# Fitting a minibinder to a Mor family transcription activator

A binder for this target, a Mor transcription activator family protein from Enterobacterales, faces a mostly helical surface where aliphatic and aromatic side chains lie among charged ones. The chemical problem is to shield the nonpolar groups from water without burying a charge that has no partner.

Target sequence: MYISPMAIKRHKLYEEISKHVHAFVRSNGGDETFAEELSNGVVKLIANLFGGQNMTFPKDALYDMKYRDLILYKEYMGSKNIAVLSQKYGMSERGIRKVIERVREQLKTEKPSVKE

Starting minibinder, 72 residues: SIRVSVRGQLRFIDALDRVLDTAFSSAPYFQENLSPEEKKRFKDQLLEDLFNVFMNTPDGRKIIYKLGQQPQ

Computed backbone of the complex, before any changes:
Amino acid sequence: MYISPMAIKRHKLYEEISKHVHAFVRSNGGDETFAEELSNGVVKLIANLFGGQNMTFPKDALYDMKYRDLILYKEYMGSKNIAVLSQKYGMSERGIRKVIERVREQLKTEKPSVKE
Amino acid sequence: SIRVSVRGQLRFIDALDRVLDTAFSSAPYFQENLSPEEKKRFKDQLLEDLFNVFMNTPDGRKIIYKLGQQPQ
């Protein structure tokens, strides 16, 4: 779907992004000028990067991963240090391994490209 | 709600991380007024917030779904 600059103002998602970025900057001590600059810039970059075609989407997903688990997995792939992750996340090393394995198993069942 | 894959979510996190790097690089005030540690903390918190915004809206989930559908 093409999203014009005018559509950015009416699109519910981009409105929510703008509000969140603006509020985030203000609550962290940034002034109004910075808040407007960053919120507008982020929305423009997102709209340009992720603009696309409509597609039929599957309903009802049971495989939404927690953000924590995704970040934990990415950190593991960078350092492979389970003891550090255990301390950082307040989880046993066994618990860390279980999260990593769950993400791996889900990735195995997902195909990056399907010709069928 | 629209089902999104783990692959799409991981790709989205990587893409959004780059978007934020670009946006912050275009803000001289941010570059001049924050230490590298503060910049990283600020970006990491905003990244999580935006991930949740996308996951909690139909159009945001559509974007993440499309990323999971891409080859390679």

All structures and binding effects described here come from computation, not from measurement. Each variant is made from, and compared with, the working design, meaning the best one so far. Mutations always refer to the binder.

## S5->R/L46->T/L50->A

The variant S5->R/L46->T/L50->A is predicted to bind more weakly than the starting design. Neither can be placed reliably on the target, so contacts cannot explain the difference. Losing two leucines from binder helix 3 may remove useful nonpolar surface, but the new loop arginine could also matter. The starting sequence remains the working design.

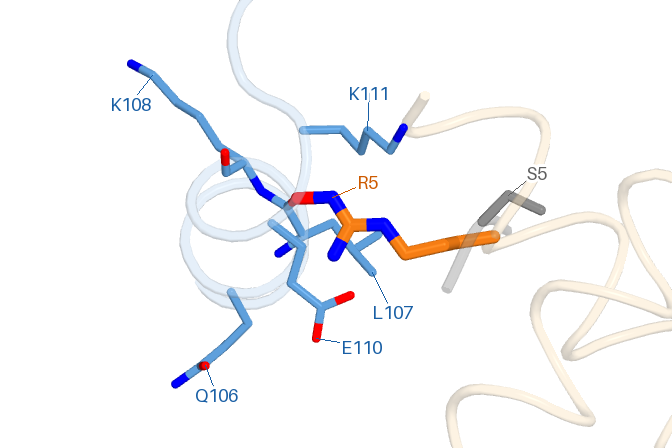
S5->R near target Q106, L107 and E110, with the old binder laid onto the new pose, the old side chain gray, the new one orange and target residues blue. Here and below, any dashes link polar atoms that lie close in one sampled model; a bond that most other predictions lack is treated as absent in the text.

## F12->L/L16->S/E48->D

With F12->L/L16->S/E48->D, the modelled interaction stays about the same. Two nonpolar side chains in helix 1 shrink, one becoming polar, and an acid in helix 3 shortens. There is still no dependable binding geometry to interpret, and the mutations are not kept.

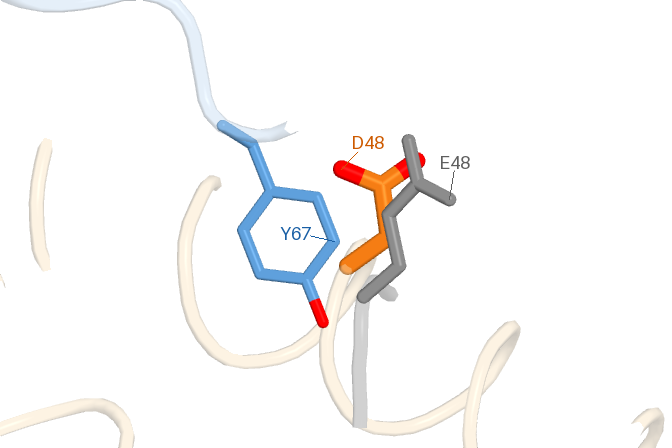
E48->D beside target Y67.

## A23->V/P71->K

Predicted binding is essentially unchanged by A23->V/P71->K. Valine adds branched bulk to helix 1, and lysine puts a flexible positive charge in the terminal loop. The binder's placement remains uncertain, and the working design stays as it is.

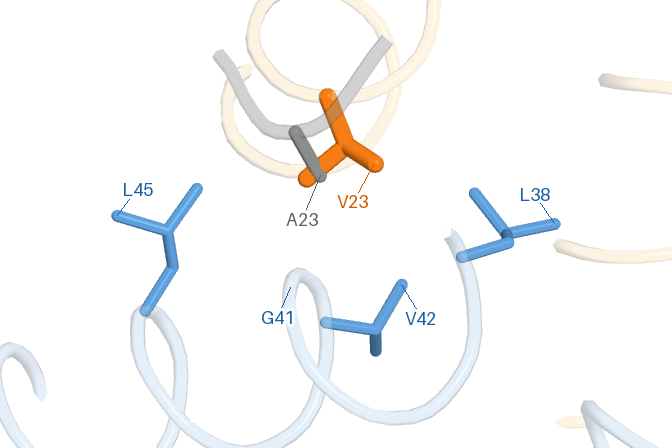
A23->V with target L38, G41, V42 and L45.

## R7->L/F12->L

The variant R7->L/F12->L is predicted to bind more tightly. The complex now has a defined geometry, with both helix 1 positions at the interface. The backbone of binder L7 hydrogen-bonds to target E110, while binder L12 rests against target F50, a natural pairing of an aliphatic side chain with an aromatic ring.

F12->L has already appeared without benefit, but alongside mutations that could have masked one, so neither leucine can take sole credit. Both enter the working design.

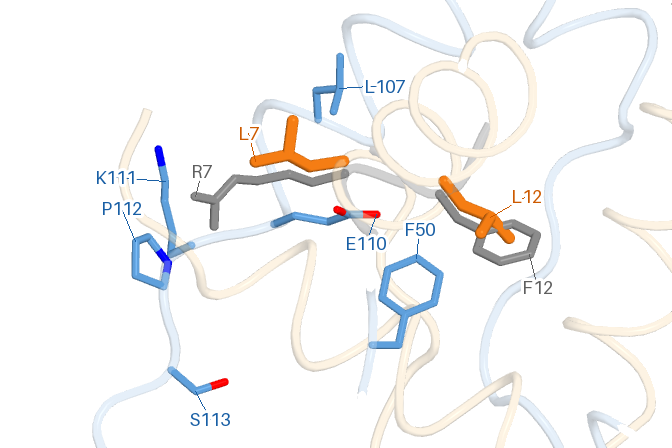
R7->L/F12->L with target F50, L107 and E110.

## V4->W/F54->L

The modelled interaction gets weaker with V4->W/F54->L. In the working design, loop residue V4 touches target A61, and F54 in helix 3 sits among target L13, I17, I46 and F50. The variant has no reliable placement. Leucine may fill that hydrophobic patch less fully, or tryptophan may crowd the loop. Both mutations are dropped.

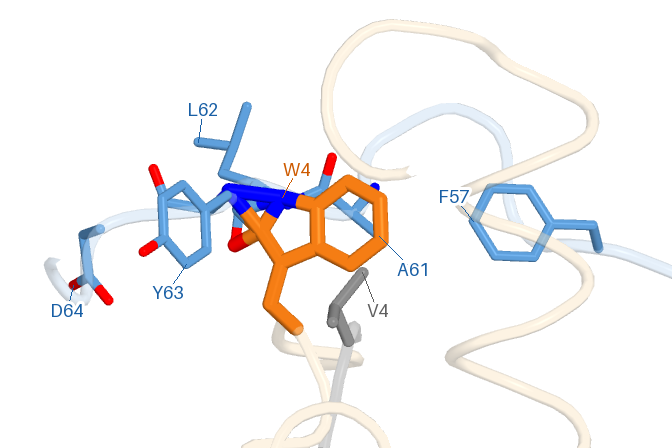
V4->W near target F57, A61, L62 and Y63.

## I2->P/D49->E

Introducing I2->P/D49->E makes little difference to predicted binding. Binder loop position 2 exchanges its contact with target F57 for one with target E110, and binder V4 gains a contact with target Y63. In helix 3, D49 only grazes target F24, whereas the longer glutamate lies against target H20 and hydrogen-bonds to it. An added hydrogen bond need not bring a net gain, perhaps because both partners must first give up water. The variant is set aside.

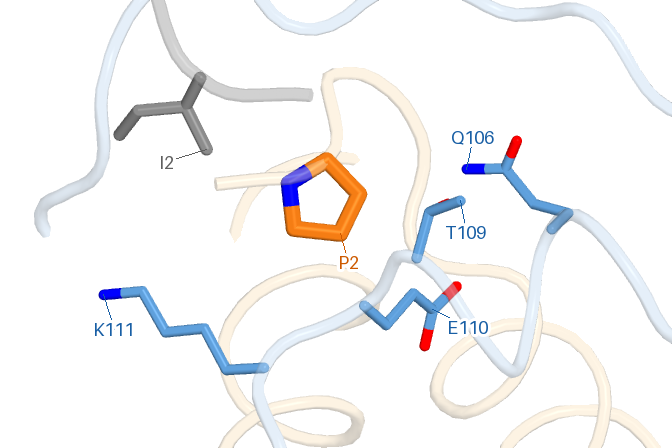
I2->P near target Q106, T109 and E110, with the old binder laid onto the new pose.

## F24->I/L46->I/K66->R

The combination F24->I/L46->I/K66->R is predicted to bind more weakly. Beforehand, binder F24 in helix 1 meets target L38, binder L46 in helix 3 meets target V21 and F24, and binder K66 in helix 4 brushes target M55. Afterwards, the binding geometry is uncertain. Isoleucine branches next to the backbone, so either new isoleucine could disturb helical packing, although the arginine cannot be excluded as a cause. None is retained.

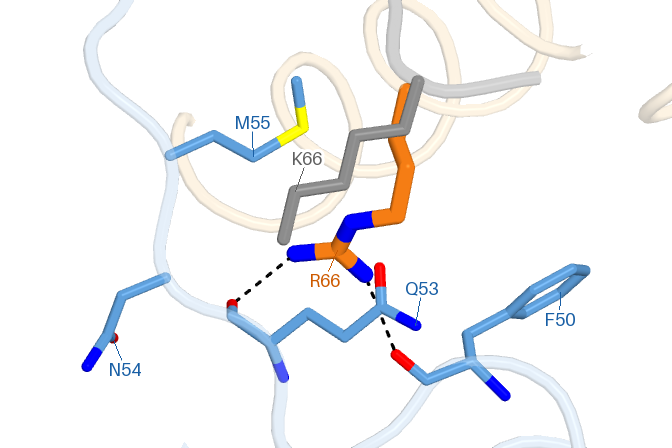
K66->R with target F50, Q53, N54 and M55.

## D49->G

With D49->G alone, the modelled interaction gets stronger. This helix 3 position makes little contact in either form: aspartate skims target F24, and glycine skims target H20. The larger changes occur elsewhere. Binder F42 gains packing against target F34 and L38, while binder R3 and L50 lose their contacts with target L62 and V21, respectively, and binder D59 loses its hydrogen bond to target H11.

Glycine usually destabilizes a helix, but removing a carboxylate beside a nonpolar surface may let this one settle more favorably. That reading fits the lack of gain in the glutamate variant, which keeps the charge. G49 joins the working design.

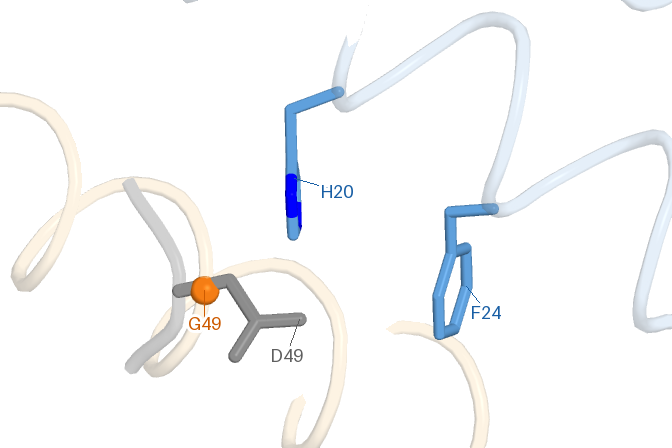
D49->G beside target H20 and F24.

## L46->I/F51->Y/L67->M

The variant L46->I/F51->Y/L67->M is predicted to bind much more weakly. All three original residues make nonpolar contacts: L46 with target V21 and F24, F51 in helix 3 with target Y67 and L70, and L67 in helix 4 with target F50. The variant can no longer be positioned with confidence. These substitutions look conservative, yet a shifted branch, an added hydroxyl or a more flexible chain could each spoil a close fit. All are discarded.

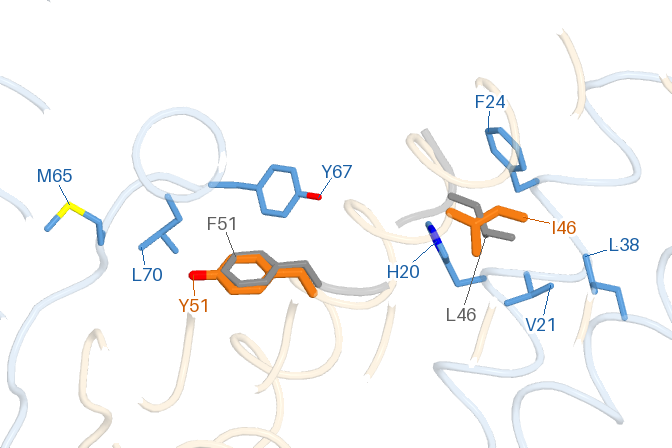
L46->I/F51->Y with target V21, F24, Y67 and L70.

## S5->N/L47->I/E48->D

Predicted affinity holds roughly steady with S5->N/L47->I/E48->D. In the binder's loop, asparagine keeps serine's glancing contact with target E110 and also brushes target Y63. In helix 3, I47 engages target Y67 more fully than leucine does, and D48 preserves glutamate's contact with that ring. Binder L50 gains packing with target H20 and V21, but binder F42 loses target L38. The gains and losses may cancel, and the working design is unchanged.

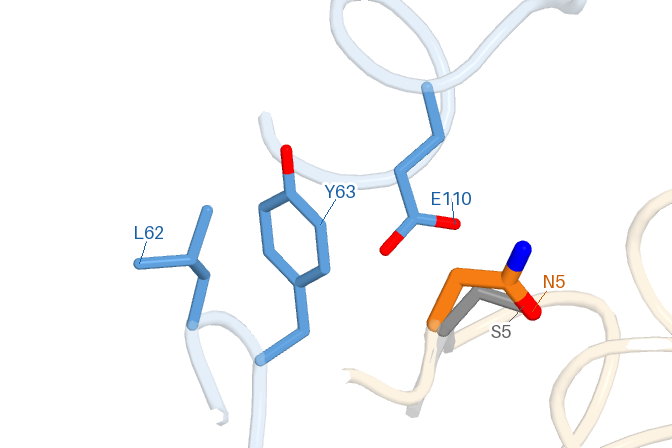
S5->N near target L62, Y63 and E110.

## L10->E/L46->A

The modelled interaction gets far weaker with L10->E/L46->A. Binder L10, in helix 1, normally nestles among target L70, Y73, K74 and L107, while binder L46 covers target V21 and F24. No trustworthy arrangement remains after the change. Glutamate would bring a charge into a largely nonpolar pocket, and alanine would leave a gap. Either could account for the loss, and both leucines stay.

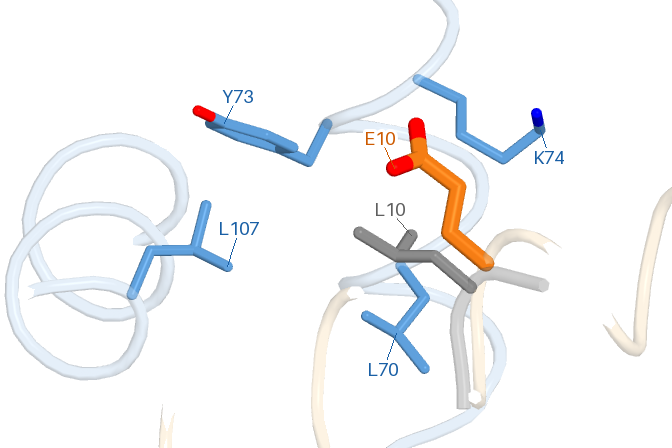
L10->E among target L70, Y73, K74 and L107.

## D44->E/F54->A

A binder carrying D44->E/F54->A is predicted to bind much more weakly. Of these helix 3 residues, D44 only just reaches target Y67, whereas F54 contacts target L13, I17, I46 and F50. The variant's own contacts cannot be assigned reliably. Removing the aromatic ring seems a likelier cause than lengthening a peripheral acid, although the two are not tested separately. Neither mutation is kept.

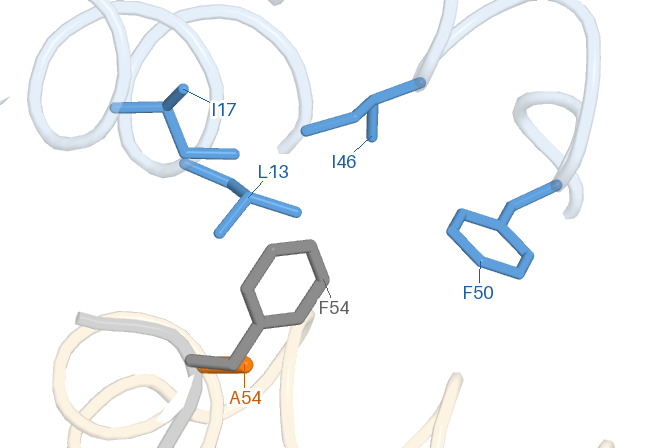
F54->A among target L13, I17, I46 and F50.

## E48->R

On its own, E48->R makes the modelled interaction weaker. Both side chains lie against target Y67 from helix 3, but contacts disappear elsewhere. Target D64 loses its packing with binder M55 and its salt bridge with binder R61, and target F57 loses contact with binder Y65. Reversing the charge or adding bulk may shift this region. Both explanations fit the earlier tolerance of the small, acidic aspartate. The working design keeps E48.

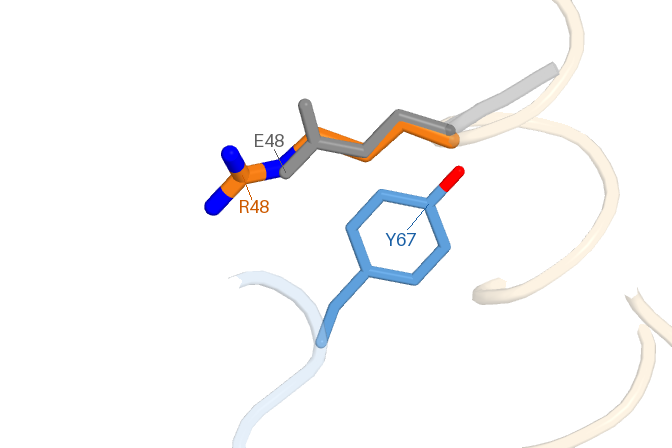
E48->R beside target Y67.

## L10->W/F54->L

For L10->W/F54->L, predicted binding is far weaker. The mutations alter both the contact of binder L10 with the pocket around target L70 and L107 and that of binder F54 with the patch around target I17 and I46. The binder's placement becomes uncertain. Tryptophan may be too large for the first site, and leucine the wrong shape for the second, which suggests that hydrophobicity alone is insufficient. The variant is dropped.

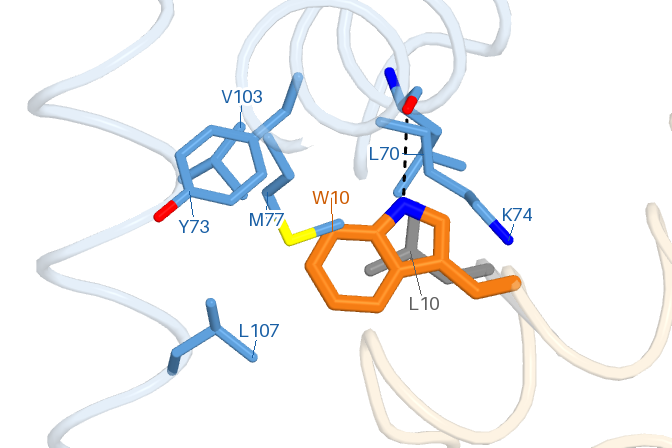
L10->W among target L70, Y73, K74, M77, V103 and L107.

## S5->T/F24->L/F30->Y

The variant S5->T/F24->L/F30->Y is predicted to bind much more tightly. Binder T5 packs against target E110, which serine only grazes. Binder L24 in helix 1 retains the contact with target L38, and binder Y30 in helix 2 retains the one with target F34.

Near the binder's amino terminus, R3 now lies against target P58, forms a backbone-to-backbone hydrogen bond with it, and makes a salt bridge with target D60. Binder V6 loses its packing with target E110. A better-seated terminal loop may explain the gain, but no single mutation can be credited. All three are carried forward.

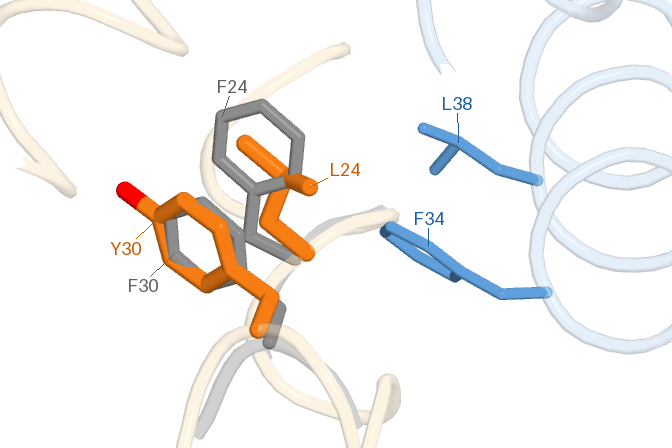
F24->L/F30->Y with target F34 and L38.

## R41->T

The modelled interaction is about as strong after R41->T. Neither side chain at this helix 3 position makes a lasting contact with the target, which probably explains the tolerance. Binder Y29 gains packing with target G29 without an evident benefit, and R41 stays.

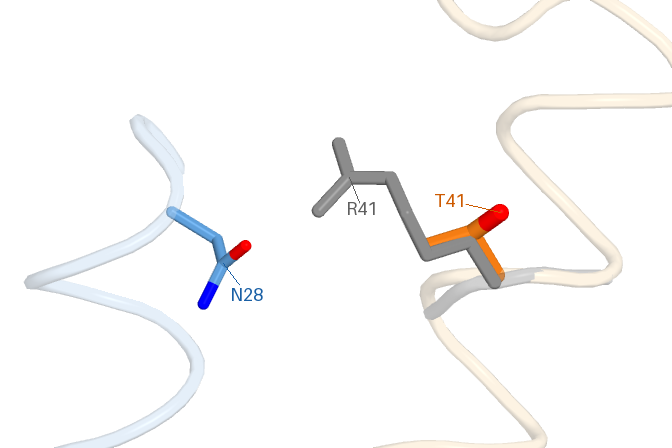
R41->T near target N28.

## The resulting design and what the target favors

The best design overall carries S5->T/R7->L/F12->L/F24->L/F30->Y/D49->G. It has a confidently modelled interface and is predicted to bind much more tightly than the start.

Final sequence: SIRVTVLGQLRLIDALDRVLDTALSSAPYYQENLSPEEKKRFKDQLLEGLFNVFMNTPDGRKIIYKLGQQPQ

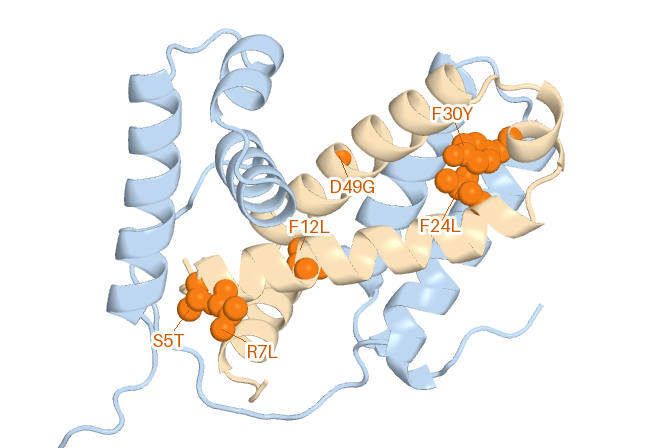
The whole final complex, with the target pale blue, the binder pale orange and side chains that differ from the start as orange spheres.

The predictions favor a broad nonpolar interface with closely fitted side chains. In binder helix 1, L10 occupies the pocket of target L70, Y73, K74 and L107, while leucines at 12 and 24 meet target F50 and L38. In helix 3, the preferred residues are leucine at 46 against target V21 and F24, phenylalanine at 51 against target Y67 and L70, and phenylalanine at 54 against target I17, I46 and F50. Aromatic rings at binder positions 30 and 42 cover target F34.

Charged partners complete the modelled interface: binder R3, D14 and R61 pair with target D60, K74 and D64, respectively, although none is tested by mutation. Single mutations support glycine over aspartate at binder position 49 and glutamate over arginine at 48.

The predictions also discourage charge or great bulk at binder position 10, a smaller or beta-branched residue at 46, and loss of the ring at 54. These last warnings are inferences from combined mutations, but every variant that alters one of those positions is predicted to bind more weakly.